What makes a binder fit rubrerythrin? Questions and answers on one computed design

What is the target, and what is the starting design? The target is rubrerythrin from Thermotogaceae, an iron-containing protein; the stretch used here may be only one domain of it. The binder is a small helical protein of 94 residues.

Target sequence: MVSLGDLLSIALKIEASGYEFYSNLSRQHSDSLQKFFSDLAEQERQHQEIFRKLIEDDKKKNASLSNWIEEETAGYLKSLADVSIFPNIEKMKTNMTSQDALNFAIGVEKDSIIFYSELIPYIEEEKQIIKEIIAEEKRHLMDLLSIKL
Starting binder sequence: QTLEDLSARDLRRMVRATYRVIAQIFELMKETLGNKEFIAEMEREFERARRAVENAPDEQSPQIRVYRALQRLFDELASGFQRVLAEERAAAAQ

The predicted pose of the binder on its target:
């Protein structure tokens, strides 16, 4: 059975992978591209902190009956991670400095929007923060689509 | 787990969610970037390609074929978009 905590840990892994990837790209460029990738990396770092807090909050709520996620949705999100998100993350690691790696990162950004949007109904007190993360991921995706390395 | 292991229900959900994200990105581009006519033409081209994929003759796993085709279409449009914008930026810098 896939728990909300398991899904939040996947979200953290997505953000950590993005942080590593954009940090590496920032170090390989100068001027406006350096700043662009550095800003993306910093946003991914901030998102990691948010998901860490959500994981801690979920652990505290596990002593209550209100910490559930619909089984069909949890299974769907695990499947999205297994068939799309994780394979693209692995390809990013293998090609971290090429245009091909950027295309895989674009795929992960797209899937993160889907993934995080499905979590909102189960996040009670930080819905607004997750909505802001989703908005930032959409801007990342748009900006990445407009860049050529 | 592979796409071939997924239920038709999950595959359809993935396809619909992917369409929604792409539509949202085209709207954001139109709101944010100055070349709305170019972006609208890219959006129409994407929609034509999407319909062609959805209307293609069916085989045993149509949802998997559709999902993979959408990923390729998105990658192709992204690459084309990046190239055209880079050319416009280079021309403007003269």

How does the starting design sit? In the model, two of its helices lie against a helical face of the target. Helix 1 does most of the work. Its Arg9 and Arg13 form salt bridges with the target's Glu72 and Glu118, while Met14, Val21, Ile25, Leu28 and Met29 line a greasy stripe that runs from target Tyr76 and Leu80 to Met142 and Leu145. Helix 3 adds Phe74 and Phe81 near the target's Leu141 and Leu145, and the loop residues Leu3 and Leu6 rest on the target's Val83.

How far can the answers be trusted? Structures and effects alike come from a structure prediction model's scoring of the interface, and no experiment has confirmed any of them. Each trial makes its replacements on the baseline, the best design so far, and they are kept only if the prediction improves.

If you have time, could you check for me whether D10E/E31A gives the target a stronger partner than the baseline? Yes, a stronger partner is predicted, and both replacements are carried forward. On helix 1, Asp10 packs against target Tyr76, whereas Glu10 hydrogen-bonds to target Ser79, perhaps because its side chain is longer. Residue 31 touches nothing on the target before or after. Elsewhere, binder Gln71 gains a hydrogen bond to target Lys110. The two changes came together, so their shares can't be separated.

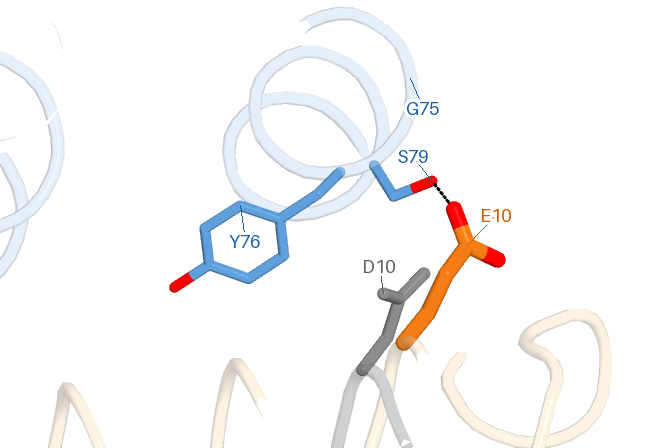
D10E beside target Gly75, Tyr76 and Ser79, with the old side chain gray, the new one orange and the target blue. Each close-up shows one of several predicted models, with close polar atoms joined by dashes; the text goes by what most predictions agree on, which may be fewer bonds.

Does L3S/L28K leave binding unchanged? Yes, it is predicted to be about the same, so the baseline stays. Loop residue 3 only grazes target Val83, as leucine or as serine. On helix 1, Lys28 still packs on target Lys138 and Met142, as Leu28 did. Lysine's long carbon chain may stand in for leucine there, despite the like charge of Lys138.

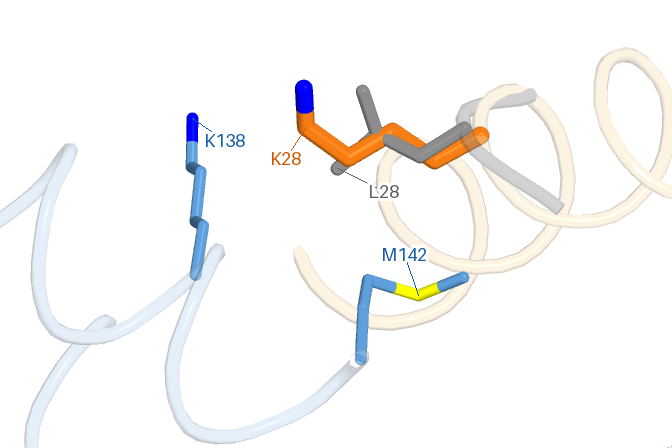
L28K beside target Lys138 and Met142.

Classify the effect of L6M/L85M on binding to the target as increased, decreased, or unchanged. Decreased, by prediction, and the baseline stays. Met6 in the loop still packs on target Ser79 and Val83, and Met85 on helix 3 still packs on target Ser146, just as the leucines did. Helix 1's Met14 loses its contact with Val83, and Phe81 loses Met142, but Gln82 gains contacts with Ile147. These contacts don't clearly explain the drop.

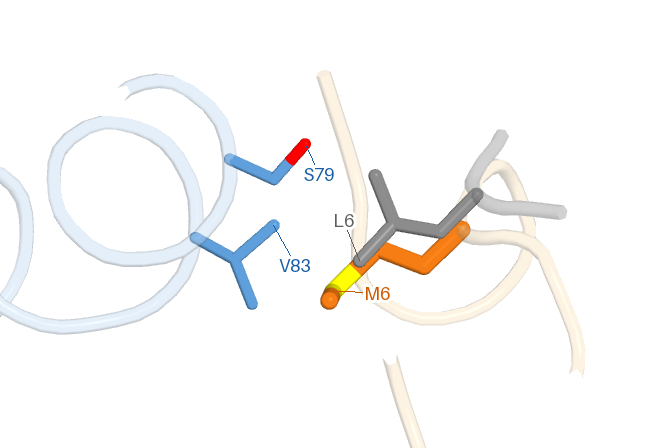
L6M beside target Ser79 and Val83.

Is binding better after L3F/Y67A, or not? Not; it is predicted to be far worse, and the baseline stays. Leu3 in the loop and Tyr67 on helix 3 each make only light contact with the target, at Val83 and Ser84. Phe3 and Ala67 make no steady contact, and the whole binder shifts its pose. A bulky phenylalanine may not fit where leucine did, though the loss of Tyr67 could matter as well.

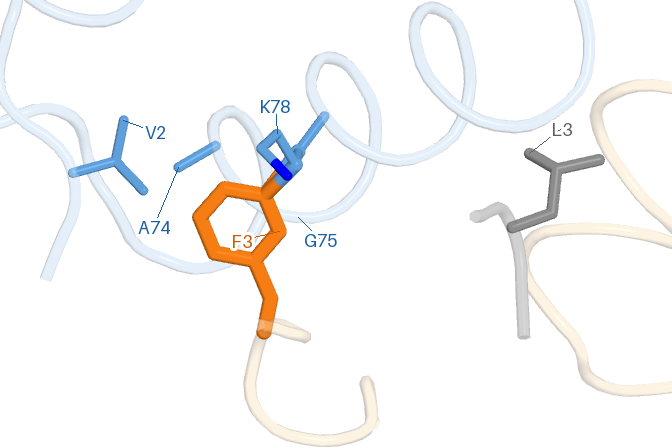
L3F near target Val2, Ala74, Gly75 and Lys78, with the old binder laid onto the new pose.

Up, down, or flat: binding after M14W/T18V? Down, in the prediction, so the baseline stays. Both residues are on helix 1. Trp14 keeps Met14's contacts with target Tyr76, Leu80 and Val83 and adds Ser84; Val18 packs on target Lys110, where Thr18 only brushed Ile114. More contact does not bring a better result. The larger, stiffer tryptophan may strain the fit, and Gln71 loses its hydrogen bond to Lys110.

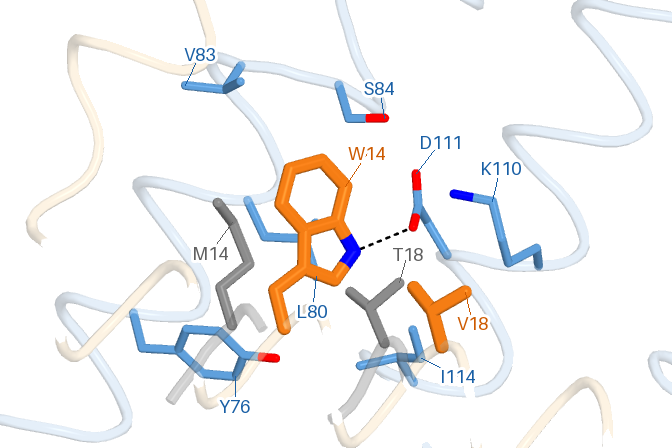
M14W and T18V beside target Tyr76, Leu80, Val83, Ser84, Lys110, Asp111 and Ile114.

Following L28Y/F74Y, how does the binder compare with the baseline in its binding to the target? It is predicted to bind far worse, and the baseline stays. Leu28 on helix 1 packs on target Lys138 and Met142, but Tyr28 only grazes Met142. Phe74 on helix 3 packs on target Ile106, Lys110 and Leu141, and Tyr74 loses Leu141. Tyrosine's polar hydroxyl may sit poorly among these greasy side chains, but the pair does not show which change costs more.

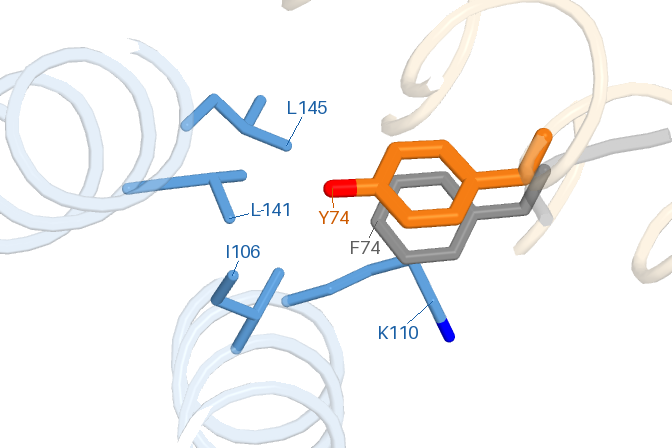
F74Y beside target Ile106, Lys110, Leu141 and Leu145.

If you have time, could you check for me whether R13T/R89Y gives the target a stronger partner than the baseline? No, an equivalent one is predicted, and the baseline stays. On helix 1, Arg13 hydrogen-bonds to target Thr73 and pairs with Glu118; Thr13 keeps only the packing on Tyr76. On helix 3, Arg89 gives up its hydrogen bond to the backbone of target Ser146, and Tyr89 finds no steady contact. Ile25 gains packing on Lys110, but the contacts don't explain why so many losses cost so little.

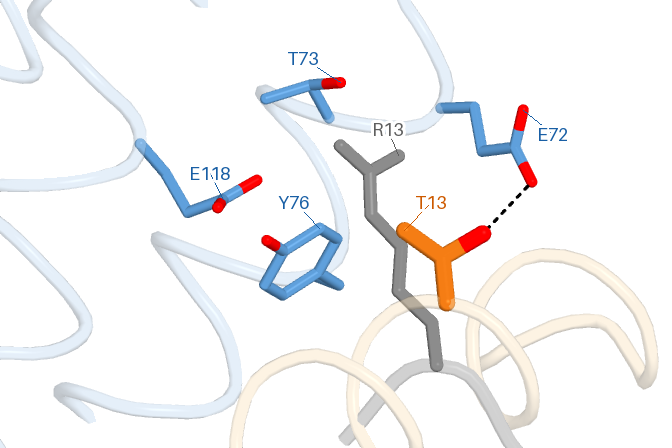
R13T beside target Glu72, Thr73, Tyr76 and Glu118.

Does T18K/M29D leave binding unchanged? No, binding is predicted to go down by a large margin, and the baseline stays. Before the change, Thr18 brushes target Ile114 and Met29 packs on target Met142, both from helix 1. Afterwards the model settles on no trustworthy arrangement, so the new contacts can't be read. A charged aspartate is a poor match for a greasy methionine neighbor, which may be part of the trouble.

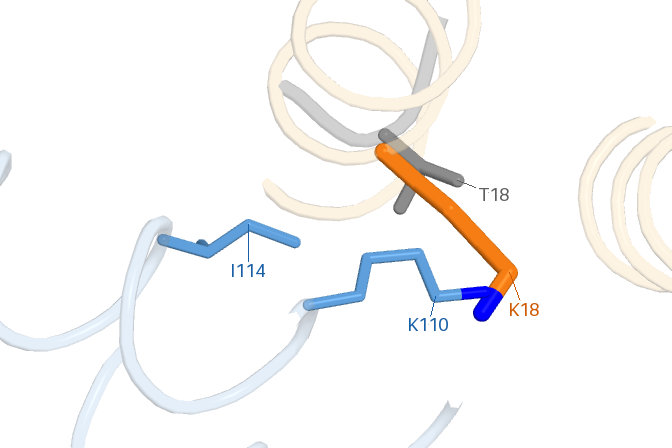
T18K beside target Lys110 and Ile114.

Classify the effect of M14Y/Q82Y on binding to the target as increased, decreased, or unchanged. Decreased, the model predicts, and the baseline stays. Tyr14 on helix 1 gains hydrogen bonds to target Lys110 and Asp111 but gives up Met14's packing on Val83. Tyr82 on helix 3 moves from target Leu145 to Lys148. Phe81 also loses Met142. New hydrogen bonds evidently don't guarantee a gain; the lost greasy packing may outweigh them.

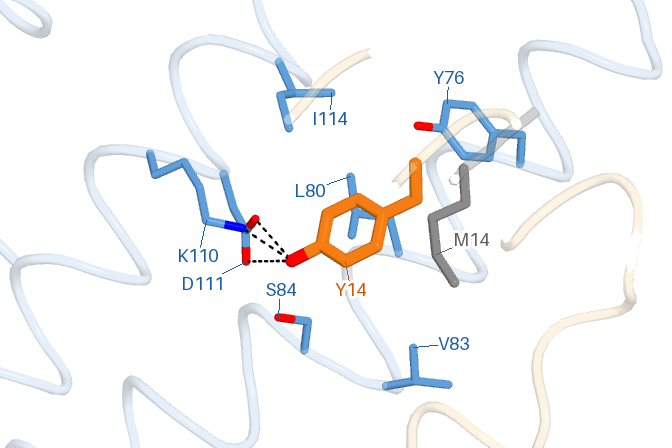
M14Y beside target Tyr76, Leu80, Val83, Ser84, Lys110, Asp111 and Ile114.

Is binding better after E10D/I25N, or not? Not; it is predicted to be far worse, and the baseline stays. Both sit on helix 1. Asp10, a return to the starting residue, only grazes target Tyr76 and Ser79 and loses Glu10's hydrogen bond. Ile25 packs on target Leu141, while Asn25 merely brushes Lys138. Polar asparagine is probably a poor substitute in a greasy spot, though the pair leaves the blame shared.

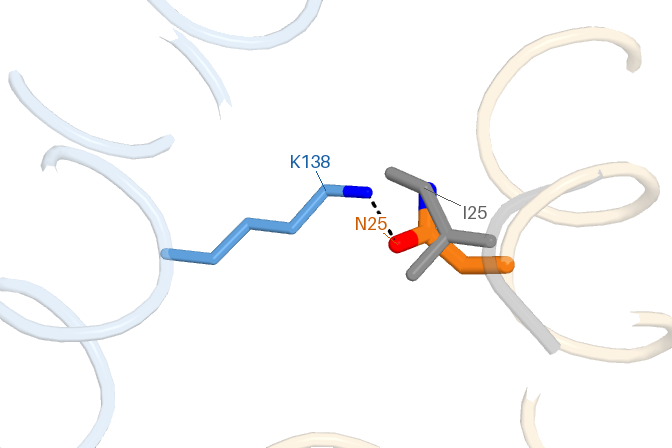
I25N beside target Lys138, with the old binder laid onto the new pose.

Up, down, or flat: binding after R13I/Q24P? Sharply down, by prediction, so the baseline stays. Ile13 trades Arg13's polar contacts with target Thr73 and Glu118 for packing on Glu72. Gln24 hydrogen-bonds to target Lys138, and Pro24 touches nothing steadily. The pose shifts. Proline disrupts helices, so placing it within helix 1 is a likely cause, although this pair cannot prove it.

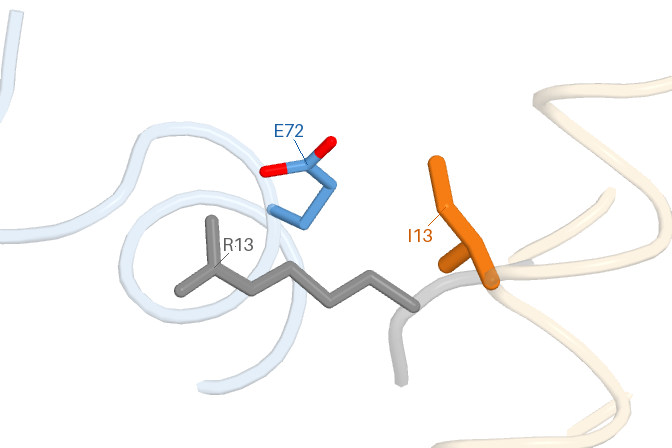
R13I beside target Glu72, with the old binder laid onto the new pose.

Following V21Y/Q24W, how does the binder compare with the baseline in its binding to the target? It is predicted to bind far worse, and the baseline stays. On helix 1, Val21 packs on target Ile113 and Ile114, and Gln24 hydrogen-bonds to target Lys138. Tyr21 and Trp24 hold no steady contact, and the pose shifts. Two large aromatic rings may be too bulky for this close-packed stretch.

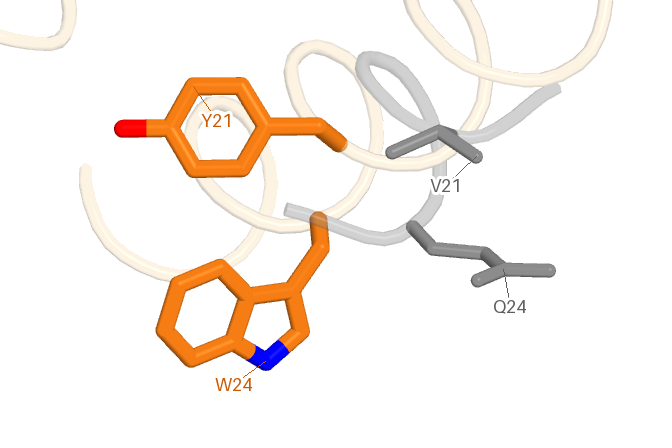
V21Y and Q24W, with the old binder laid onto the new pose and no target residue close enough to be drawn.

If you have time, could you check for me whether I22L/T32Q gives the target a stronger partner than the baseline? Yes, a stronger partner is predicted, and both replacements are carried forward. Leu22 on helix 1 packs on target Lys110 just as Ile22 did. Thr32, near the end of that helix, grazes target Met142; Gln32 grazes Met142 and Ser146, perhaps thanks to its greater length. Glu10 also gains packing on Tyr76, while Met14 loses Val83. Such small shifts only partly account for the gain.

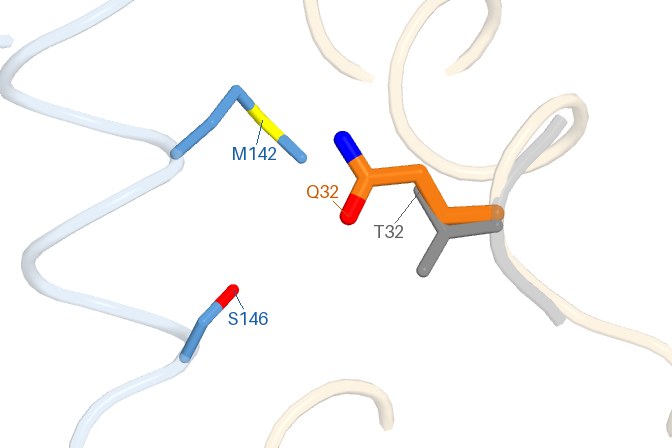
T32Q beside target Met142 and Ser146.

Does R13N/F81Y leave binding unchanged? Yes, roughly unchanged in the prediction, so the baseline stays. Asn13 on helix 1 keeps the packing on target Tyr76 but drops Arg13's hydrogen bond to Thr73. Tyr81 on helix 3 packs on target Met142 and Leu145, as Phe81 did. Tyrosine keeps the aromatic ring, which may be what counts there.

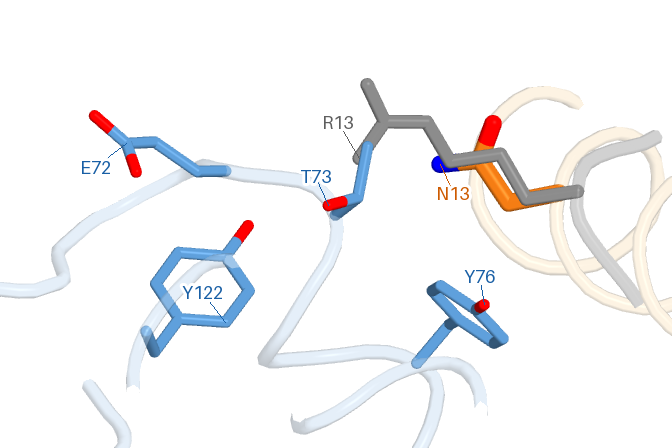
R13N beside target Glu72, Thr73, Tyr76 and Tyr122.

Classify the effect of L6V/V15A on binding to the target as increased, decreased, or unchanged. Increased, according to the prediction, and both replacements are carried forward. Val6 in the loop packs on target Ser79, as Leu6 did, and residue 15 on helix 1 touches nothing on the target either way. Around them, Glu10 gains a hydrogen bond to the backbone of Tyr76, and Met14 and Tyr67 pack on Val83, while Arg13 loses its bond to Thr73. The smaller side chains may let the binder settle closer, but neither can be credited alone.

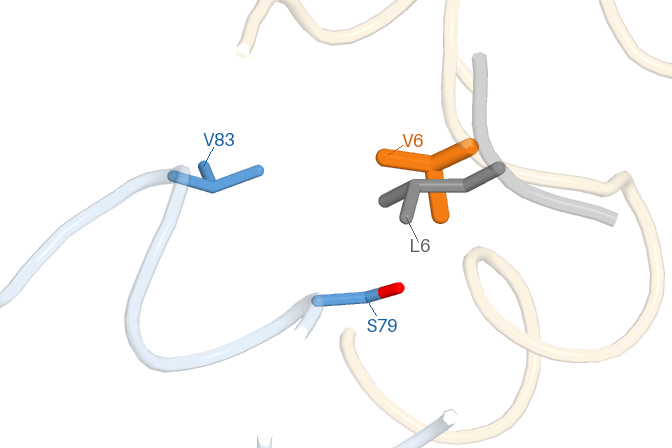
L6V beside target Ser79 and Val83.

Is binding better after Q82A/L85I, or not? Not better; it is predicted to be about the same, and the baseline stays. Both residues are on helix 3. Gln82 packs on target Leu145 and Leu85 on target Ser146, and their replacements only graze the same residues. Leu28 loses Met142 too. These contacts at the edge may simply contribute little.

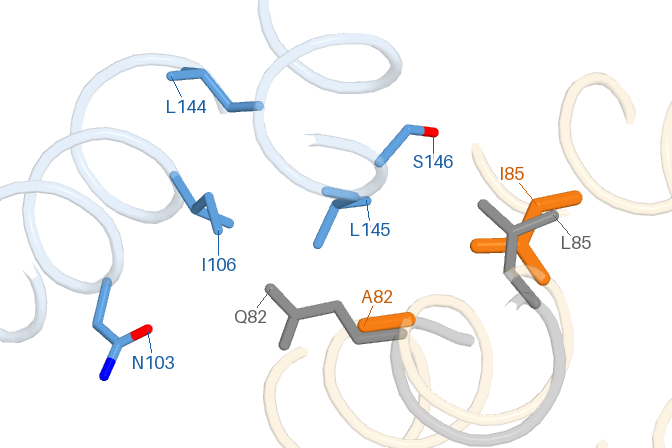
Q82A and L85I beside target Asn103, Ile106, Leu144, Leu145 and Ser146.

Up, down, or flat: binding after R20E/F74M? Flat, as predicted, so the baseline stays. Glu20 on helix 1 gives up Arg20's salt bridge with target Glu118, and the contacts don't explain why that goes unpunished. On helix 3, Met74 keeps Phe74's packing on target Lys110 but loses Ile106 and Leu141. Methionine is still greasy, which may soften that loss.

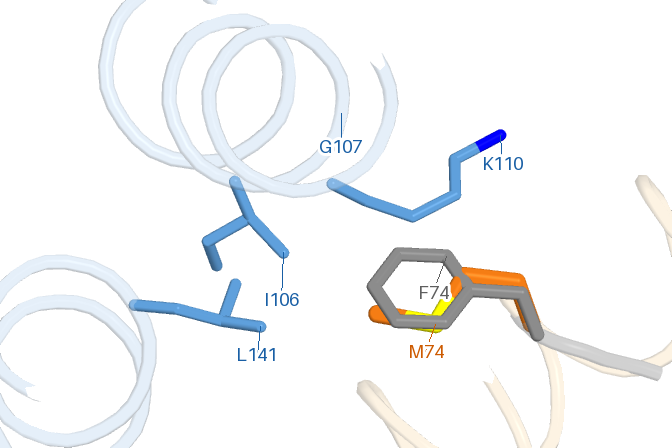
F74M beside target Ile106, Gly107, Lys110 and Leu141.

Which design comes out on top? It is the one carrying D10E, E31A, I22L, T32Q, L6V and V15A, and it is predicted to bind far better than the starting design.

Final binder sequence: QTLEDVSARELRRMARATYRVLAQIFELMKAQLGNKEFIAEMEREFERARRAVENAPDEQSPQIRVYRALQRLFDELASGFQRVLAEERAAAAQ

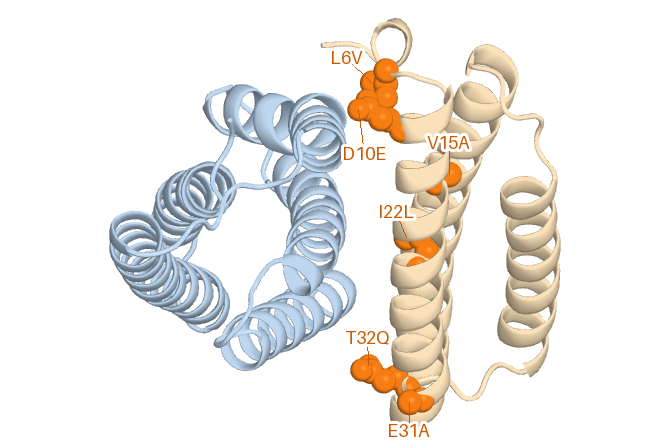
The whole final complex, target pale blue and binder pale orange, with the side chains that differ from the start as orange spheres.

What does this target want from a binder? The predictions favor a snug, greasy stripe along helix 1: Met14 against target Tyr76, Leu80 and Val83, Val21 against Ile113 and Ile114, Ile25 against Leu141, and Met29 against Met142. Larger aromatics at 14 appear only in weaker pairs, and Tyr21, Asn25 and Asp29 only in much weaker ones. Position 28 seems to accept leucine or lysine, while tyrosine there belongs to a pair that fails badly.

Which polar contacts seem to matter? Glutamate at 10, reaching target Ser79 and Tyr76, is favored over aspartate in both trials that compare them, though each had a second change. Gln24, bonded to target Lys138, is best kept, since proline and tryptophan both appear in large losses. Arg13 and Arg20 look less essential: threonine or asparagine at 13, and glutamate at 20, were tolerated in their pairs.

What about helix 3 and the loop? Position 74 wants a greasy side chain, phenylalanine or possibly methionine, and position 81 an aromatic one. Positions 82, 85 and 89 look more forgiving, though not of every change. In the loop, valine at 6 is favored and methionine is not, and position 3 tolerates serine, while phenylalanine there is suspect.

What should be avoided? Bulk forced into the close-packed stripe, polar or charged groups facing the target's greasy residues, and proline within helix 1. Nor should extra contacts be taken as proof of a better binder. Because every trial paired two changes, these remain leanings of the predictions, to be tested one replacement at a time.